# Swapping side chains on a minibinder for a Halobacteriales DUF7344 protein

The target was a DUF7344 domain-containing protein from Halobacteriales, or possibly one domain of it.

Target sequence: MSNEHAPTGGEGTATDAPPSAVNGRSIDIDGLFEVLADRHRRRVLEYLGGTDDGVAAFSELVEHVAESDGDSTDDHGRVEVDLHHNHLPKLDDENLVEYDSRSKTVRYRAGPAVGEWVEFARSYESGRRRQ

Starting binder sequence: SSELELVRRFFDRFEELEDEDPERAYRELDEFLEEYIRSPYARRIRRIIRREARRQSLEEALEFQAIMLLMLIRILAEEEAAQ

Here is the predicted structure of the unmutated complex.
């Protein structure tokens, strides 16, 4: 029936809208907001989502994150330690990346919904010109 | 759609207040979510904001708060469209 007067959108909303079970990955809203709370984690997901094969060397991520901050207070060493010990393990635990610390390779595992939220956040950041 | 309109209106105030009195903007978001938003997102967002504040400058916290308000607006709008 093409008539949608009764709100059956609960299924559609859960599938097409802000996720509770989108793309085979079950990340609730709490988990999504938590992952996106840190600027460096957003930069990692953004970079990986933009690669052709979804794969990056750890050193590429360190360079991207450090350069994206736009200042030198976050030197590469500090970024490297944080990515290795905190952010990549956290993203791996959430099944958003696969981090092989021996080969220093990171594979993007996030689905389209997470990617859309990352892009949404970046769009706001790019348009923001606070004094 | 009264929650959606409330969040949209608060976001406009939040952006103005962020420029004028950023510490007040930070506090007013918490109060707004507690008093006006019934969805379960309010409590979850407030918890995340408080936890992350220990690791963030005020500027970083306000950036994340703005992003979360916009995400909330999108969530509420999509829920209304699906009804």
């Amino acid at each position: 029936m093409s008539n949608e007067h009764a709100p059956t959108g609960g299924e559609g909303t859960a599938t097409d809208a802000p996720p509770s079970a989108v793309n085979g990955r079950s990340i609730d809203i709490d988990g999504l907001f938590e992952v996106l709370a840190d600027r460096h984690r957003r930069r990692v997901l953004e970079y990986l989502g933009g690669t052709d094969d979804g794969v990056a060397a750890f050193s590429e991520l360190v360079e991207h994150v450090a350069e994206s901050d736009g200042d030198s207070t976050d030197d590469h060493g500090r970024v490297e330690v944080d990515l290795h010990h905190n952010h990549l393990p956290k993203l791996d635990d959430e099944n958003l990346v696969e981090y092989d610390s021996r080969s220093k390779t990171v594979r993007y595992r996030a689905g389209p919904a997470v990617g859309e939220w990352v892009e949404f956040a970046r769009s706001y950041e790019s348009g923001r010109r606070r004094q | 759609s009264s929650e959606l309109e409330l969040v949209r209106r608060f976001f406009d105030r939040f952006e103005e207040l962020e420029d004028e009195d950023p510490e007040r903007a930070y506090r007013e978001l918490d109060e707004f979510l507690e008093e006006y938003i019934r969805s379960p997102y309010a409590r979850r967002i407030r918890r995340i904001i408080r936890r992350e504040a220990r690791r963030q400058s005020l500027e970083e916290a306000l950036e994340f708060q703005a992003i979360m308000l916009l995400m909330l607006i999108r969530i509420l709008a999509e829920e209304e469209a699906a009804q």

Every structure and binding outcome here was a computational prediction, and none was measured.

## R to K at position 44

The first round swapped R to K at position 44, and predicted affinity improved over the starting design. On the binder's third helix, arginine had rested against the target's D30, whereas lysine lay against the target's F33 in a shifted pose. Both are positively charged, so the slimmer lysine may simply have fitted better. This variant became the incumbent, the design to beat.

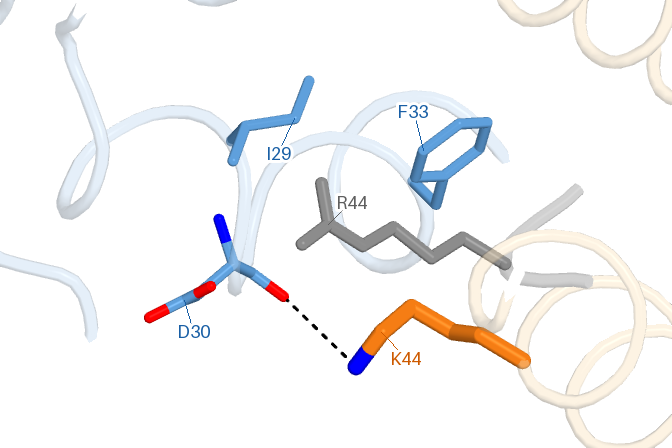
R to K at position 44 near the target's I29, D30 and F33, with the old side chain gray, the new one orange and target residues blue. Each close-up shows one of several predicted models, with close polar atoms joined by dashes; the text goes by what most predictions agree on, which may be fewer bonds.

## Y to R at position 41

The variant with Y to R at position 41 was predicted to bind far less tightly than the incumbent. Tyrosine, also on helix 3, had covered the target's I29 and F33, and with arginine the binder could not be placed reliably. A flexible, charged chain was probably a poor substitute for a ring on that hydrophobic patch. Tyrosine stayed.

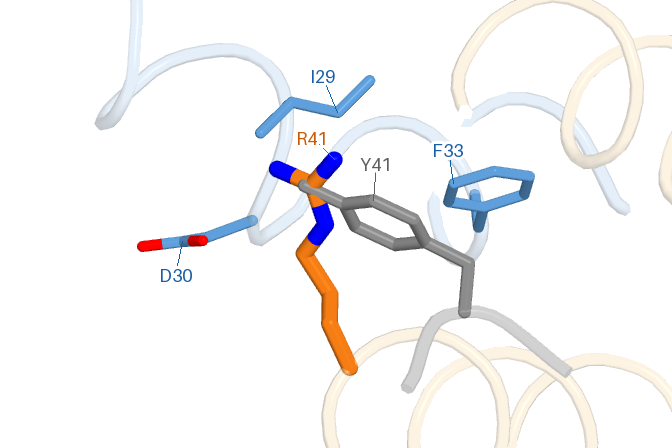
Y to R at position 41, laid onto the earlier design's pose, with the target's I29, D30 and F33.

## E to K at position 15, E to M at 18, A to D at 66 and R to V at 74

The binder bearing these four swaps engaged the target far less tightly in the prediction, and was dropped. On helix 1, E15 had grazed the target's Y124 and E18 had paired with its R128. On helix 4, A66 had met the target's Y124 and R74 its W117. The variant had no trustworthy pose. Losing a salt bridge or putting a charge beside an aromatic ring could have hurt, but no single swap could be blamed.

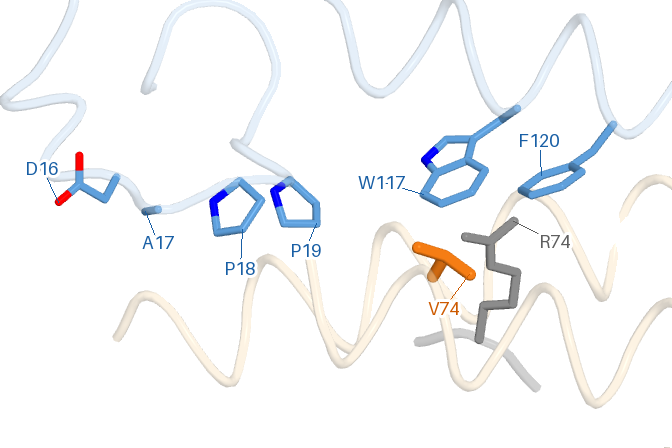
R to V at position 74, with target residues including P18, P19, W117 and F120.

## A to G at position 66

Swapping A to G at position 66 made the binder bind better in the model. Alanine's methyl group had sat against the target's Y124. Glycine hardly reached that ring, and the binder's neighbouring I67 picked up the contact. Glycine usually costs a helix some stability, but here the extra room may have let a larger hydrophobic side chain meet the tyrosine. The swap joined the incumbent.

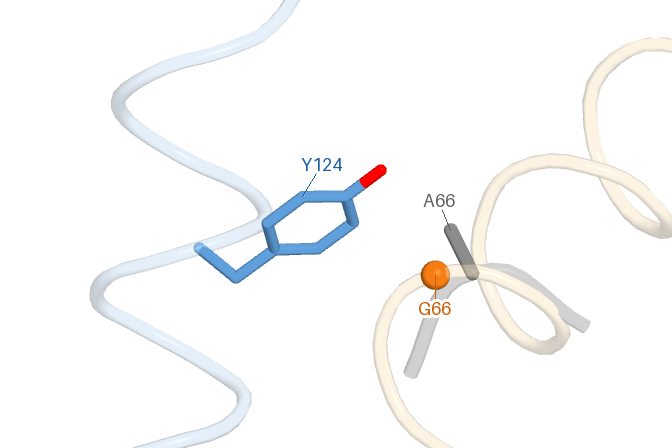
A to G at position 66, with the target's Y124.

## E to H at position 63

The bottom line on E to H at position 63 was much poorer predicted binding. From helix 4, glutamate had formed salt bridges with the target's R39 and R42, despite lying near the like-charged E125. Histidine kept only a contact with the target's R128. A mostly neutral ring presumably could not satisfy the arginines, and a new bridge from the binder's D19 to R128 did not compensate. Glutamate stayed.

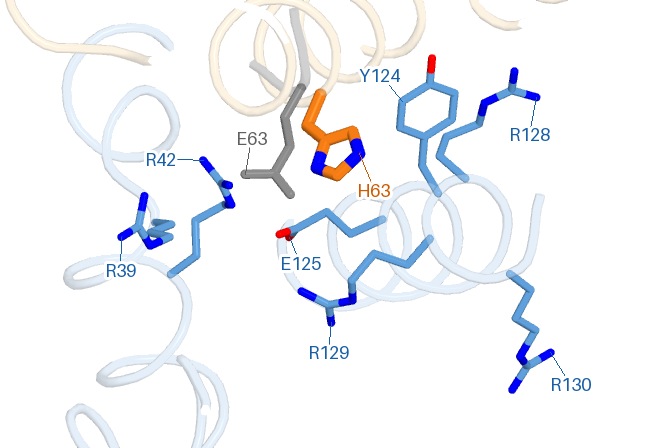
E to H at position 63, with target residues including R39, R42, E125 and R128.

## R to Q at position 74

As I read the prediction, R to Q at position 74 was a non-event for binding. Arginine had bridged to the target's E116 and leaned on its W117. Glutamine gave up the bridge, kept W117 and met the target's P18, P19 and S20. Either the charge pair mattered little or the new contacts offset it. The incumbent kept arginine.

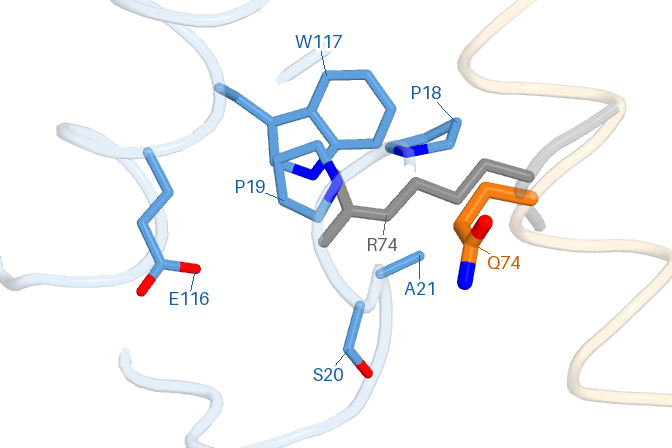
R to Q at position 74, with target residues including P18, P19, S20, E116 and W117.

## D to E at position 12, Y to H at 41, E to D at 59 and L to Q at 62

With these four swaps, predicted affinity rose above the incumbent's. Position 12 made no lasting target contact either way. H41 covered the target's I29 and F33 as tyrosine had, and added a hydrogen bond to its D30.

On helix 4, E59 had only brushed the target's arginines, while the shorter D59 formed salt bridges with R39 and R128. L62 had skimmed the target's Y124 and R128, while Q62 hydrogen-bonded to R128. Elsewhere, the binder's E18 lost its bridge to R128, and its E52 no longer sat close to the target's like-charged D38. Better polar pairing plausibly explained the gain, though no swap was tested alone. All four were carried forward.

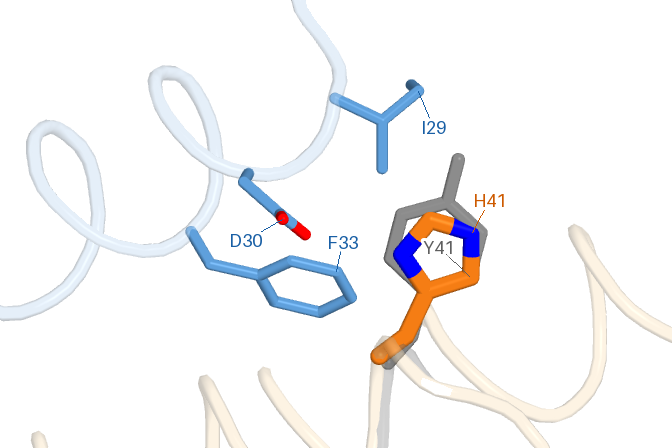
Y to H at position 41, with the target's I29, D30 and F33.

## E to V at position 15, H to K at 41, D to E at 59 and M to F at 71

This variant was expected to bind far less tightly than the incumbent, and was set aside. V15 lost glutamate's faint touch on the target's Y124, and K41 lost histidine's hold on I29, D30 and F33. E59 kept the bridge to the target's R39 but not to R128. On helix 4, F71 traded methionine's contact with the target's L32 for F120 and A121.

Despite some new contacts elsewhere, the binder's K44 and R55 lost their bridges to the target's E34 and D38, and I48 left F33. Helix 3 seemed to have loosened, echoing the earlier arginine at 41, but the cause was not isolated.

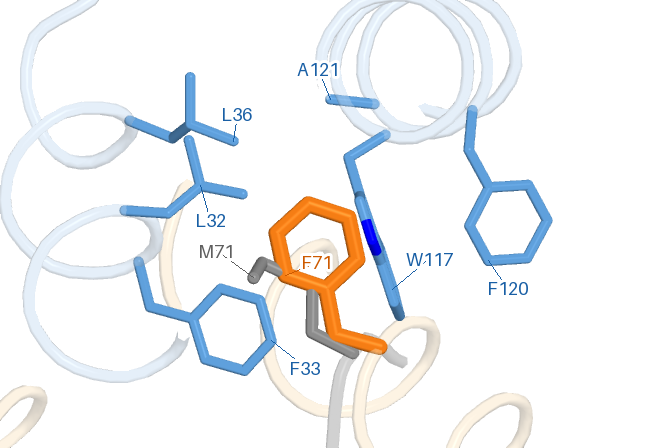
M to F at position 71, with the target's L32, F33, L36, W117, F120 and A121.

## E to D at position 63

The binder bearing E to D at position 63 engaged the target far less tightly in the model. Glutamate had reached the target's R39 and R42, whereas the aspartate variant found no dependable pose. Aspartate has the same charge on a chain one carbon shorter, which suggested that reach mattered as well as charge. The swap was discarded.

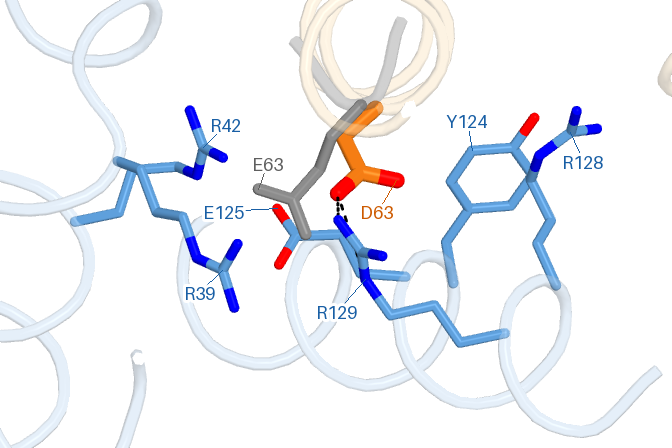
E to D at position 63, with target residues including R39, R42 and E125.

## L to A at position 70

Trimming L to A at position 70 made essentially no difference to predicted binding. Leucine, on helix 4, had lain across the target's F120 and Y124, and alanine kept only F120. Meanwhile the binder's E15 gained a hydrogen bond to Y124 and its R74 reached F120, so other residues may have covered the loss. Leucine remained in the incumbent.

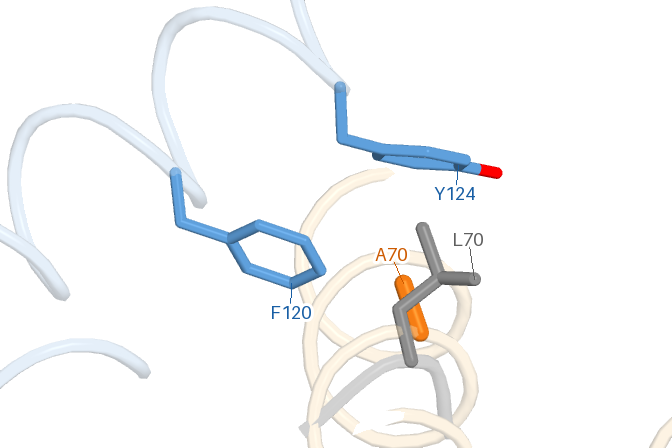
L to A at position 70, with the target's F120 and Y124.

## E to R at position 18, E to Y at 60, E to Q at 63 and M to F at 71

The bottom line on these swaps was far poorer predicted binding, and none was kept. The binder's E18 had been only marginally near the target's Y124, but E60 had rested on R39, E63 had bridged to R39 and R42, and M71 had nestled among L32, F33, L36 and W117. No convincing complex emerged afterwards. Removing acids that faced arginines was a likely cause, though it could not be separated from the other changes.

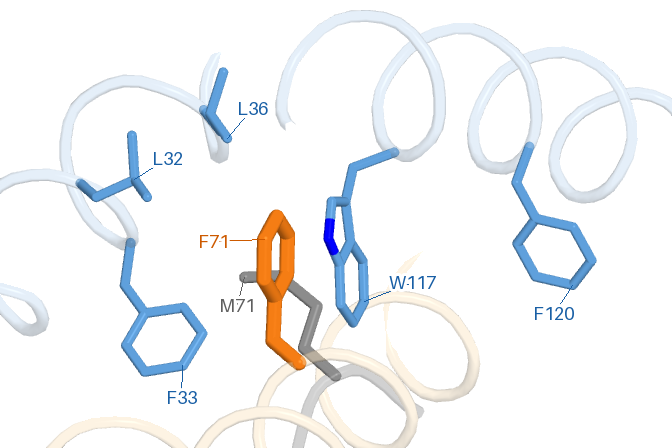
M to F at position 71, with the target's L32, F33, L36, W117 and F120.

## I to V at position 45

To my eye, I to V at position 45 was a large predicted loss for binding. Both side chains met the target's F33 from helix 3, but with valine the pose shifted. The binder's H41 lost the target's I29 and D30, and its F11 lost Y124, while its L29 and D30 found the target's Y124 and R128. Isoleucine's extra carbon may have helped hold the helix in place against F33. Isoleucine stayed.

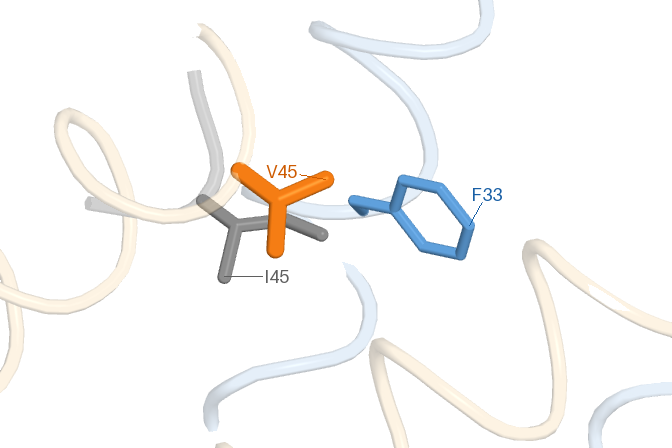
I to V at position 45, with the target's F33.

## D to R at position 19

With D to R at position 19, predicted affinity stayed about level with the incumbent's. Aspartate had no persistent target contact, and arginine only grazed the target's terminal Q131. This helix 1 position apparently lay too far out for even a charge reversal to matter. The swap was not adopted.

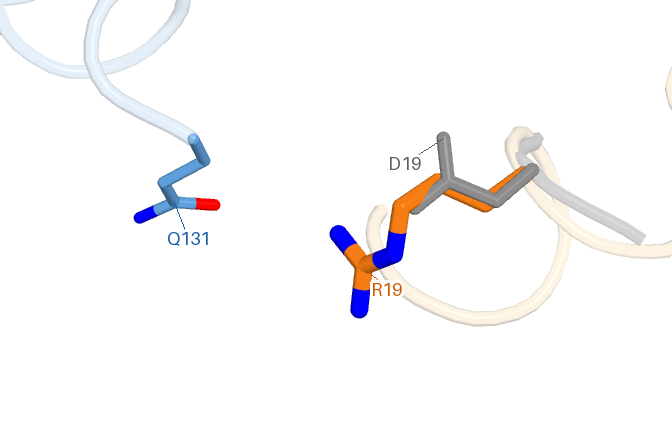
D to R at position 19, with the target's Q131.

## I to V at position 75

The variant with I to V at position 75 was predicted to bind about as tightly as the incumbent. On helix 4, isoleucine had touched the target's I29, F33 and W117, and valine lost only F33. The same trim had been costly at 45, but here the remaining hydrophobic contacts seemed sufficient. The incumbent was unchanged.

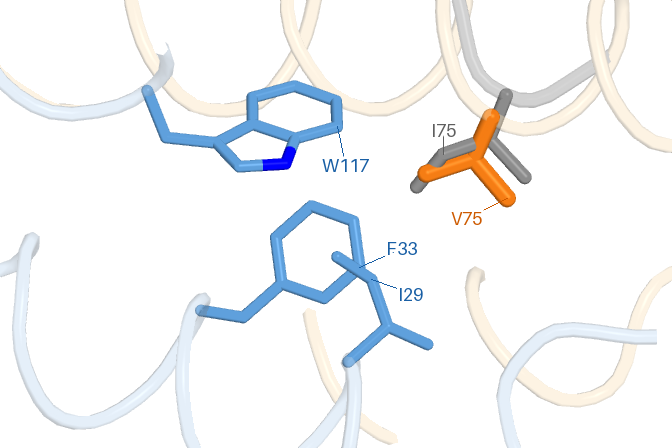
I to V at position 75, with the target's I29, F33 and W117.

## K to Q at position 44, I to L at 45, M to P at 71 and R to E at 74

The binder bearing these swaps was modelled as engaging the target far less tightly, and went no further. In the incumbent, K44 now touched the target's D30 and bridged to E34, I45 met F33, M71 sat in the hydrophobic patch, and R74 leaned on W117. The variant could not be docked with any certainty. Proline tends to break helices, making it an obvious suspect, but the other swaps also altered interface residues.

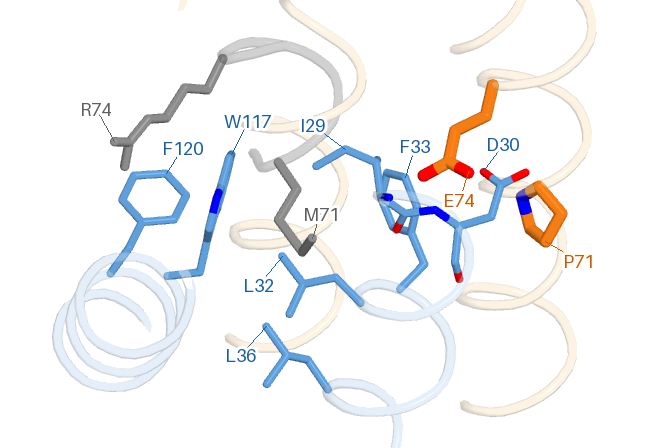
M to P at position 71 and R to E at position 74, laid onto the earlier design's pose, with target residues including L32, F33, L36 and W117.

## E to W at position 63

Swapping E to W at position 63 made the binder bind far worse in the prediction. Glutamate's bridges to the target's R39 and R42 gave way to a variant with no reliable pose. Tryptophan offers no negative charge and was probably too bulky for this polar site. It was rejected.

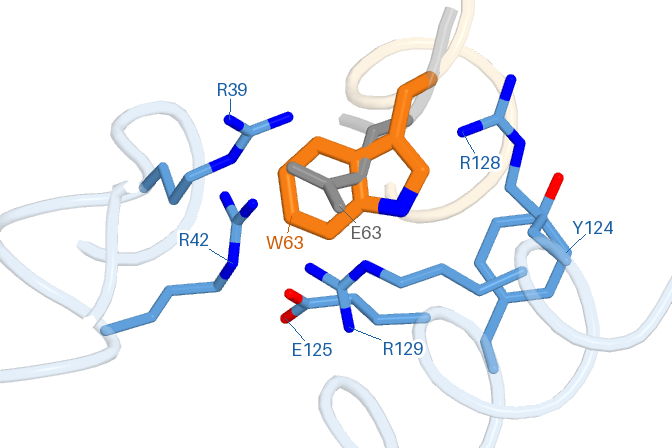
E to W at position 63, laid onto the earlier design's pose, with target residues including R39, R42 and E125.

## E to P at position 63

The bottom line on E to P at position 63 was much weaker predicted binding. Proline removed the carboxylate that had paired with the target's R39 and R42, and the binding pose became uncertain. It may also have distorted helix 4, although the other substitutions here had been very costly without proline's backbone constraint. Glutamate stayed.

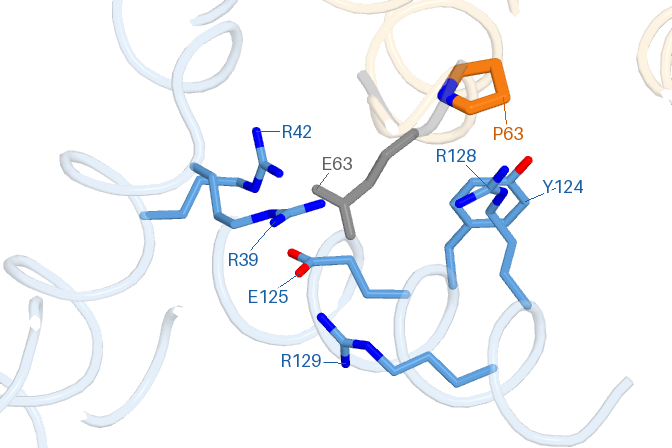
E to P at position 63, laid onto the earlier design's pose, with target residues including R39, R42 and E125.

## R to Y at position 74

The way I see it, R to Y at position 74 was a predicted loss for binding. Tyrosine met the target's W117 just as arginine had. However, the binder's I75 lost W117 and its I67 lost the target's E125, even as E18 regained its bridge to R128. Since glutamine had been tolerated earlier, the rigid ring seemed a likelier cause than the missing charge. Arginine was retained.

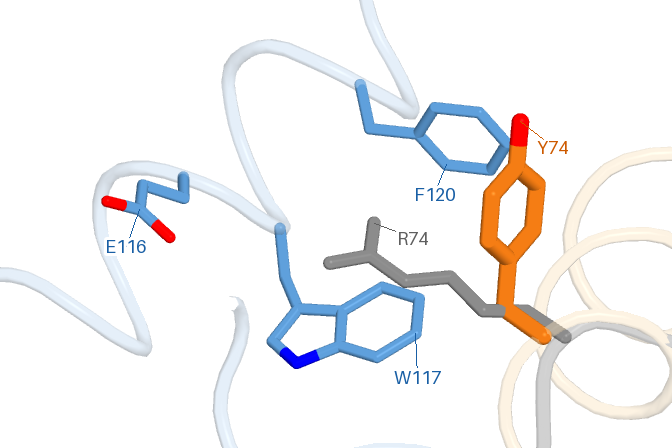
R to Y at position 74, with the target's E116, W117 and F120.

## M to R at position 71

With M to R at position 71, predicted affinity fell far below the incumbent's. Methionine had fitted among the target's L32, F33, L36 and W117, and with arginine no credible pose was found. Burying a charge among those nonpolar side chains would probably be expensive. Methionine stayed.

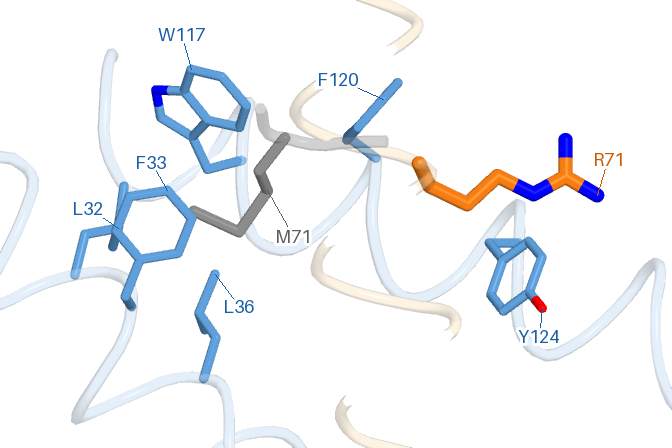
M to R at position 71, laid onto the earlier design's pose, with target residues including L32, F33, L36 and W117.

## The best design

The best design came from the seventh round. It carried D to E at position 12, Y to H at 41, R to K at 44, E to D at 59, L to Q at 62 and A to G at 66. It had a confidently modelled interface and was predicted to bind far better than the starting design.

Final binder sequence: SSELELVRRFFERFEELEDEDPERAYRELDEFLEEYIRSPHARKIRRIIRREARRQSLDEAQEFQGIMLLMLIRILAEEEAAQ

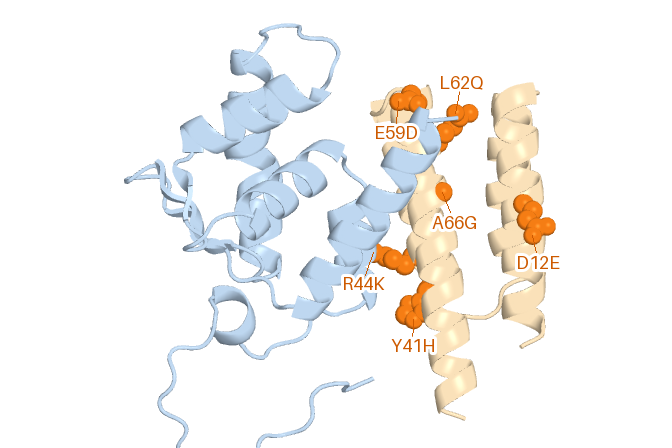
The whole final complex, with the target pale blue, the binder pale orange and side chains that differ from the start as orange spheres.

## What this target wanted from a binder

The predictions favored nonpolar cover, from binder helices 3 and 4, over the target's I29, L32, F33, L36 and W117. That meant methionine at 71 and isoleucine at 45, supported by I48, M68 and I75. They also favored a ring at 41, where histidine could hydrogen-bond to the target's D30 as well.

Against the target's R39, R42 and R128, they favored acidic and polar partners, above all glutamate at 63. D59 and Q62 suited this region too, although they arrived as part of a group. Facing the target's D30 and E34, lysine at 44 was preferred to arginine, and beside its Y124, glycine at 66 was preferred to alanine.

There was room for arginine at 19, alanine at 70, glutamine at 74 and valine at 75. The predictions argued against arginine at 41 or 71, valine at 45, tyrosine at 74, and every replacement tried for the binder's E63, even aspartate.